# Shaping a minibinder against ribosome-binding factor A

The target is ribosome-binding factor A from a Candidatus Aminicenantes bacterium: MAKTRRQERVASLFQEALSEIIRRDLHLVPEAFVTVSGVEMTGDLKVARIYFQIFGQVSPAEILSYLEKRKGFIRRALASKVNLKYNPELIFFLDPRAEHEQKIDQLIEKIKKNESAHN

The starting design is an 85-residue minibinder: HDFSERYTPREARLIYIILELFEKIEDLVKESGLDPELLRRVRNFARSFESRADNNGGLSENVLRQVIAFLENFLSEVQRRVAEQ

This is the structural model for those sequences.
């Protein structure tokens, strides 16, 4: 799908602002490090699709639930950082590419660490 | 590990910076005698990141810079707690 320059610019601004907001607000989940791996805006800029990557030994569902509960706060904080005519609706997704690879890699890494830790 | 064949030169450099930051933080936490849970958190993060880096799982420059920002803040926090002991 062809994206306009405006969609790309807004997505970039959102990614930067969201990264800061999430970093500040995730004090309550100290075992997870959450990054914003992408933002996609609809053409009318009324919806923002936000993709996350998660590092650490945590439930992705728990992180997404936390973000959903904080959506109102995140949306208001984003509005104060990015001056748009309309405040878009936010839809949160786990980055599916990192999710699959993360599960397999975490299992393999646990096996390797258990072997090393017994040394 | 050699990341130069799987990543751009800039991405590889950022990955090496991240790995160096992990090592610095782990060493500081171990030497300081701080909370063992803190060491476990750093190691879990490092293991998760290294696994993702080895499999090229969506580690764009933007994601790598976000990880660096987290680690720099984490290092500063550990240094501050050590100084206050």
């Amino acid at each position: 799908m062809a994206k306009t320059r405006r969609q790309e610019r807004v997505a970039s601004l959102f990614q930067e602002a969201l990264s800061e907001i999430i970093r500040r607000d995730l004090h309550l989940v100290p075992e997870a490090f959450v990054t914003v791996s992408g933002v996609e805006m609809t053409g009318d800029l009324k919806v923002a699709r936000i993709y996350f990557q998660i590092f650490g030994q945590v439930s992705p569902a728990e992180i997404l639930s936390y973000l959903e509960k904080r959506k109102g706060f995140i949306r208001r904080a984003l509005a104060s950082k990015v001056n748009l005519k309309y405040n878009p609706e936010l839809i949160f997704f786990l980055d599916p590419r990192a999710e699959h690879e993360q599960k397999i890699d975490q299992l393999i890494e646990k096996i390797k660490k258990n072997e090393s830790a017994h040394n | 590990h050699d990341f130069s064949e799987r990543y751009t030169p800039r991405e590889a450099r950022l990955i090496y910076i991240i790995l160096e930051l992990f090592e610095k933080i782990e060493d500081l936490v171990k030497e300081s005698g701080l909370d063992p849970e803190l060491l476990r958190r750093v190691r879990n993060f490092a293991r998760s990141f290294e696994s993702r880096a080895d499999n090229n799982g969506g580690l764009s420059e933007n994601v790598l810079r976000q990880v660096i920002a987290f680690l720099e803040n984490f290092l500063s926090e550990v240094q501050r707690r050590v100084a206050e002991q």

The binder's helices 2 and 3, with the loop between them, lie across target strands bearing Phe33, Thr35, Val36, Gln53 and Phe55. Target loops and helices border this surface.

All structures and outcomes here are computed by a model, not measured. Each step mutates the working design, the best binder so far, and is compared with it.

## The surface around target Phe55

Step 1. What does R52K/S60D/V67A do, spanning helix 2, the loop and helix 3?

Result: The variant ranks far lower and is dropped. In the working design, Arg52 hydrogen-bonds to target Gln53 and the Ile54 backbone, Arg52 and Val67 both rest on target Phe55, and Ser60 has no steady partner. The variant cannot be placed reliably, and no single mutation can be blamed.

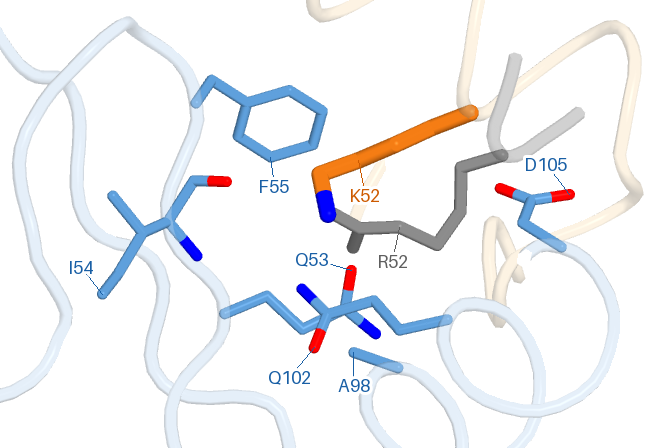
R52K near target Gln53, Ile54 and Phe55, with the old side chain gray, the new one orange and target residues blue. Only one of the repeated predictions is pictured each time, with dashes for its possible hydrogen bonds; a bond that most other predictions lack is treated as absent in the text.

Step 2. How does S48Y/F49S/R52W in helix 2 fare?

Result: Predicted binding is much weaker, so the starting design stays. All three original residues touch target Phe55, and Ser48 also hydrogen-bonds to the target's Gly56 backbone. Adding two bulky rings while removing another may spoil that fit, though the model offers no trustworthy complex to inspect.

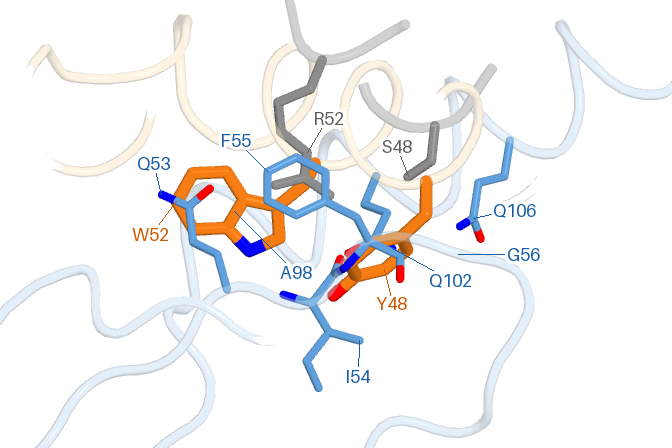
R52W and S48Y overlaid on the earlier pose, near target Gln53, Phe55 and Gly56.

## The side facing target Phe33

Step 3. What follows from N44G/F45M in helix 2 together with N73D in helix 3?

Result: The variant ranks far higher and becomes the working design. Gly44 largely gives up Asn44's contact with target Gln57. Met45 lies against target Ala32 and Phe33, where Phe45 touched Phe33 and Phe55. Asp73 forms a salt bridge with target Arg23, which Asn73 only grazed.

Elsewhere, binder Phe22 and Val67 gain contact with target Phe33, and Val63 with Thr35. Binder Glu37 no longer sits near the like-charged target Glu31, although Arg40's salt bridge to that residue and Arg41's hydrogen bond to the target's Pro30 backbone are lost. The interface seems to resettle, and the credit cannot be divided among the mutations.

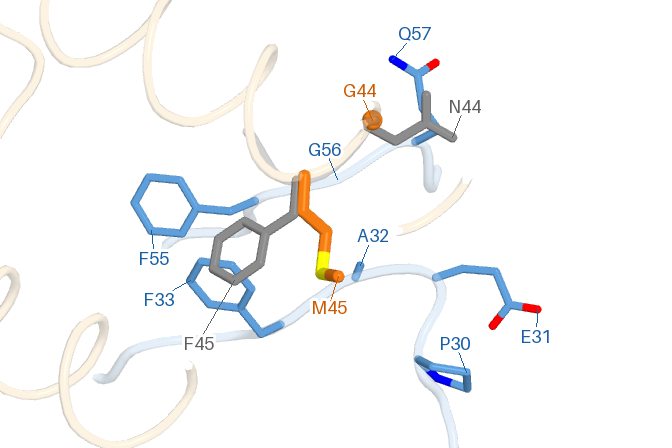
F45M and N44G near target Ala32, Phe33 and Gln57, with the old binder overlaid on the new pose.

Step 4. What is the effect of V67S in helix 3?

Result: This mutation is computed to be favorable and is carried forward. Serine is smaller and more polar than valine, yet both sit against target Phe33, so the contacts do not explain the gain.

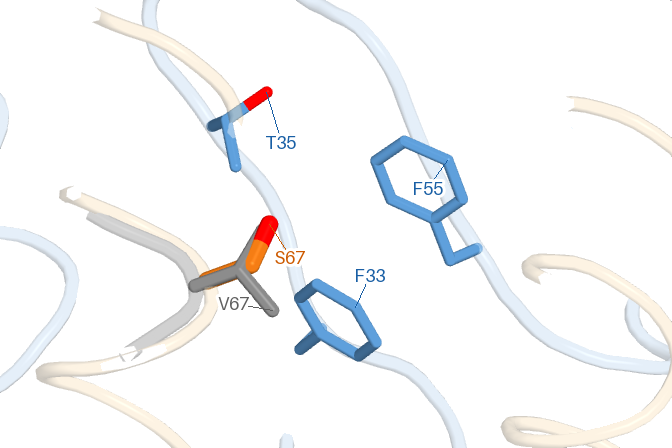
V67S beside target Phe33, Thr35 and Phe55.

## The flanking target helices and loops

Step 5. How does R52Q/G57V/N62Q compare, running from helix 2 through the loop into helix 3?

Result: It ranks about level and is not kept. Gln52 retains the contacts with target Ile54 and Phe55 but loses those with Gln53 and Ala98. Gln62 touches target Gln15 without Asn62's hydrogen bond, and the bonds from binder Gly58 to target Gln53 and binder Gln66 to target Ser19 also disappear. Val57 adds packing against target Arg97 and Glu101, which may offset these losses.

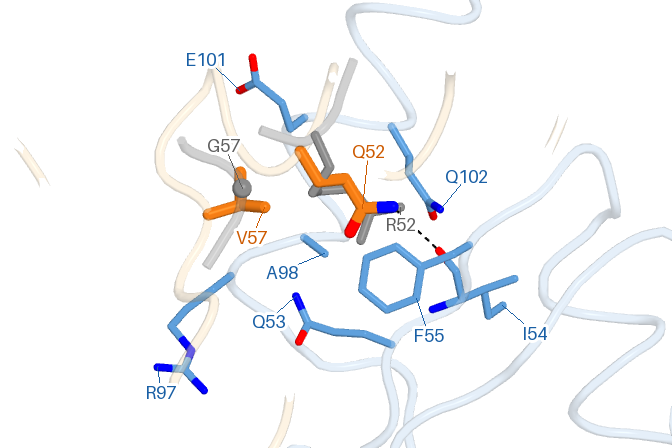
R52Q and G57V among target Gln53, Phe55, Arg97 and Glu101.

Step 6. What happens with R41N in helix 2?

Result: The variant is predicted to bind more tightly and takes over as the working design. Arg41 and Asn41 both lie against target Pro30 and Glu31. Arginine forms no salt bridge here, so shortening it may cost little, but the contacts leave the improvement unexplained.

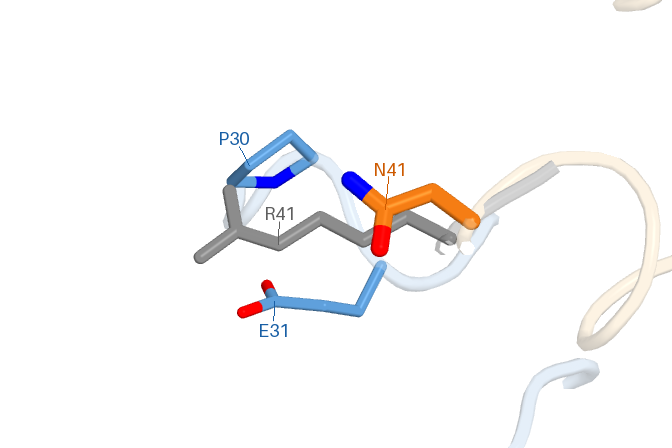
R41N next to target Pro30 and Glu31.

Step 7. What does N55Y in helix 2 do?

Result: Predicted binding is essentially unchanged, and Asn55 stays. Asparagine touches target Glu101, while the larger tyrosine also reaches His100 and Ile104. Binder Asn62 gains packing on target Gln15 too, but the extra contact brings no evident benefit.

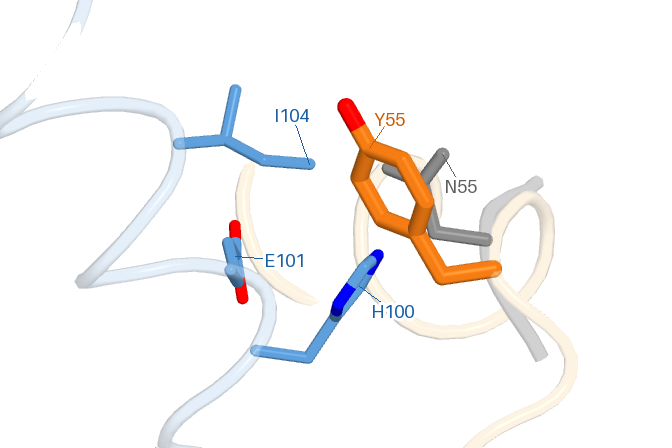
Target His100, Glu101 and Ile104 around N55Y.

Step 8. How does S51E, also in helix 2, fare?

Result: The mutation is computed to be neutral and is set aside. Ser51 only brushes target Glu101, and Glu51 has no steady partner. The added negative charge can probably point into solvent, away from the acidic target residue.

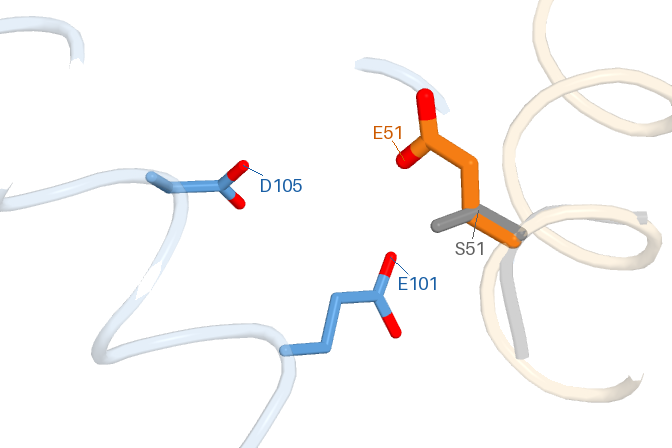
S51E near target Glu101 and Asp105.

## Side chains over the target strands

Step 9. What comes of M45Q in helix 2?

Result: The variant ranks far lower, so Met45 remains. Methionine nestles against target Glu31, Ala32 and Phe33, whereas with glutamine no dependable binding mode emerges. The two side chains are similar in length, which suggests that this spot needs a nonpolar one and cannot satisfy an amide.

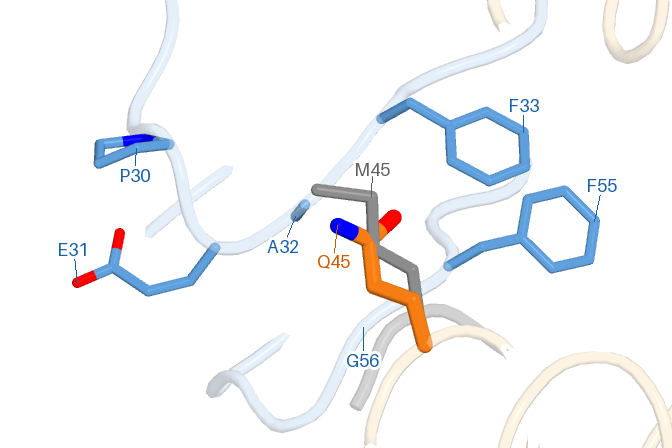
M45Q overlaid on the earlier pose, by target Glu31, Ala32 and Phe33.

Step 10. What is the effect of Q66I in helix 3?

Result: It is computed to be strongly unfavorable and is discarded. Gln66 hydrogen-bonds to target Ser19 and the Val36 backbone. Isoleucine touches target Gln15, Ser19 and Thr35 but can make neither bond. Other contacts shift as well: binder Asn41 leaves target Pro30 and Glu31, while binder Leu38 and Phe70 gain packing.

The missing hydrogen bonds are a likely cause. The one to Val36 may matter more, since the Ser19 bond vanishes in step 5 without a net penalty.

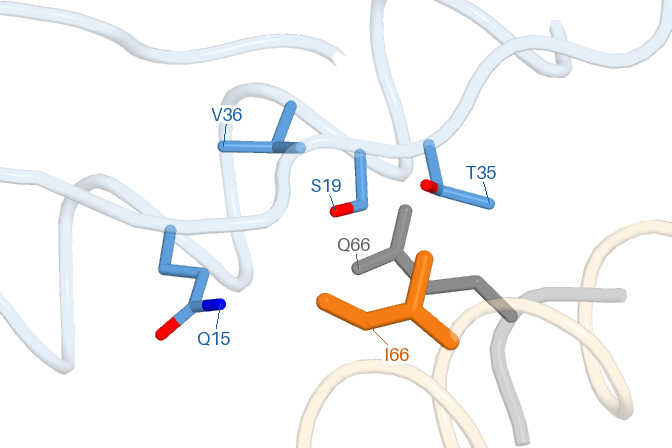
Q66I among target Gln15, Ser19, Thr35 and Val36.

Step 11. How does R52P in helix 2 compare?

Result: Much weaker binding is predicted, and the mutation is not adopted. In the working design, Arg52 hydrogen-bonds to target Gln53 and Ile54, rests on Phe55 and Ala98, and forms a salt bridge with Glu101. The variant has no reliable placement. Proline cannot donate hydrogen bonds and tends to disrupt helices, and either could be responsible.

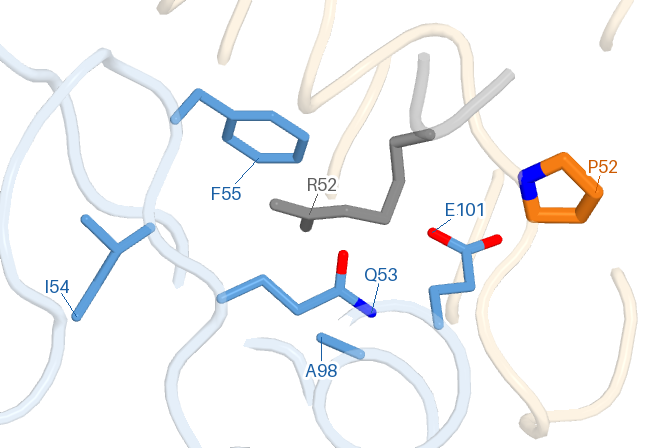
R52P overlaid on the earlier pose, near target Gln53, Ile54, Phe55 and Glu101.

## The binder's loop and its neighboring helices

Step 12. What does G57E in the loop do?

Result: The rank hardly moves, and Gly57 stays. Glycine skims target Gln53, Arg97 and Ala98, while glutamate lies against His100 without forming a salt bridge to Arg97. This position appears to have room for a side chain but little to gain from this one.

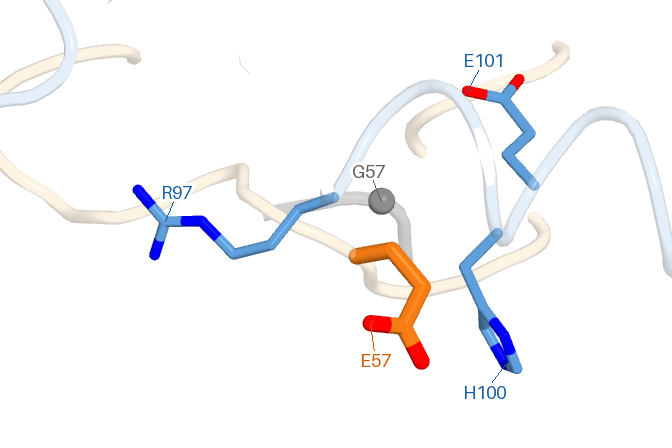
G57E beside target Arg97, His100 and Glu101.

Step 13. What follows from F70Y in helix 3?

Result: Predicted binding is about the same, so Phe70 is retained. Both rings sit against target Phe33, and the added hydroxyl finds no hydrogen-bond partner on the target.

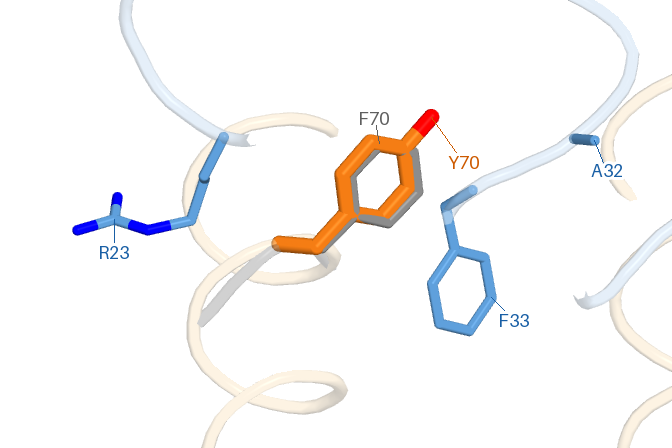
F70Y near target Arg23, Ala32 and Phe33.

Step 14. How does R52Q fare alone in helix 2?

Result: It is computed to be neutral, leaving the working design unchanged. Gln52 keeps the hydrogen bonds to target Gln53 and the Ile54 backbone, along with the Phe55 contact. It loses the Ala98 contact and the Glu101 salt bridge, while binder Asn62 gains packing on target Gln15. The positive charge at position 52 therefore seems dispensable.

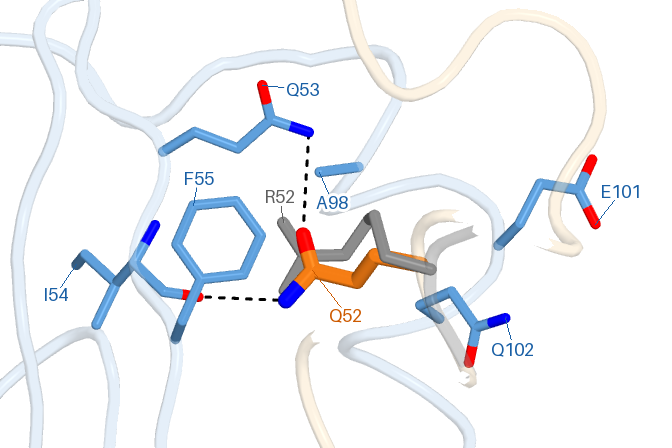
R52Q among target Gln53, Ile54, Phe55 and Glu101.

Step 15. What happens with G44S in helix 2?

Result: The variant ranks alongside the working design and does not replace it. Gly44 makes only glancing contact with target Gly56 and Gln57, whereas serine hydrogen-bonds to the backbones of target Glu31 and Gln57. These bonds may simply replace bonds to water.

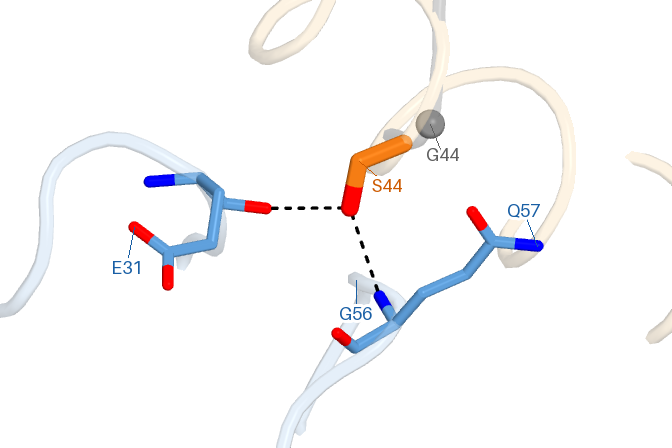
G44S near target Glu31, Gly56 and Gln57.

Step 16. What does N41Q/N56G/S67G do, across helix 2, the loop and helix 3?

Result: The variant is predicted to bind far more weakly and is dropped. Gln41 keeps the contacts with target Pro30 and Glu31, and neither residue at position 56 engages the target steadily. Gly67 only grazes target Phe33, where serine sat against it, and binder Val63 loses target Phe55. Looser packing and glycine's flexibility could contribute, but no mutation is isolated.

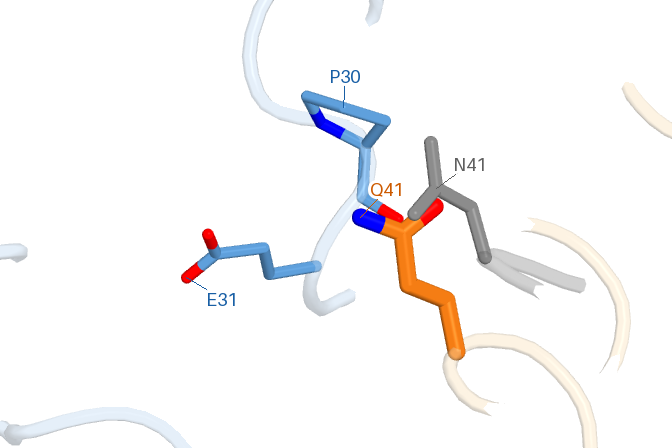
N41Q next to target Pro30 and Glu31.

## What this target wants

The best design overall comes from step 6, carries R41N/N44G/F45M/V67S/N73D and ranks far above the start: HDFSERYTPREARLIYIILELFEKIEDLVKESGLDPELLRNVRGMARSFESRADNNGGLSENVLRQSIAFLEDFLSEVQRRVAEQ

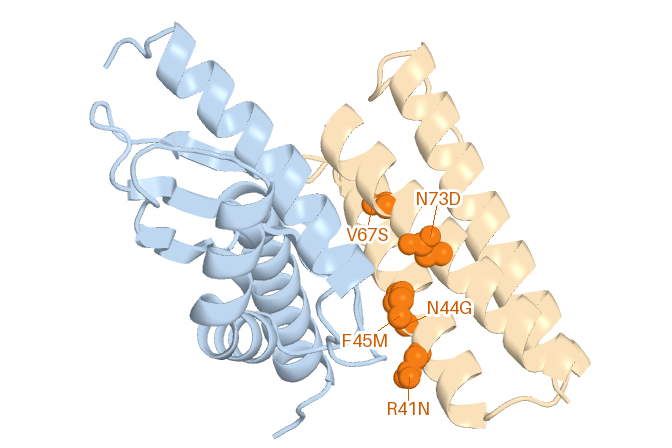
The final complex, with the target pale blue, the binder pale orange and the side chains that differ from the start as orange spheres.

The predictions favor a binder that covers the target's Phe33 and Phe55 with mostly nonpolar side chains. Binder Phe22, Met45 and Phe70 meet the first ring, and Phe49, Leu59 and Val63 the second. Position 45 appears to need nonpolar character, position 70 accepts either phenylalanine or tyrosine, and serine is preferred to valine at 67.

Around this core, they favor hydrogen bonds to the target backbone: Gln66 to Val36, and arginine or glutamine at 52 to Ile54. Binder Ser48 makes a similar bond to target Gly56, and Asp73 pairs with target Arg23, though neither is tested alone. Asparagine is preferred to arginine at 41, while the single mutations at 44, 51, 55 and 57 make little difference to the working design.

The changes to avoid, by these predictions, are a polar amide at 45, proline at 52, and a nonpolar replacement for Gln66 that gives up its hydrogen bonds.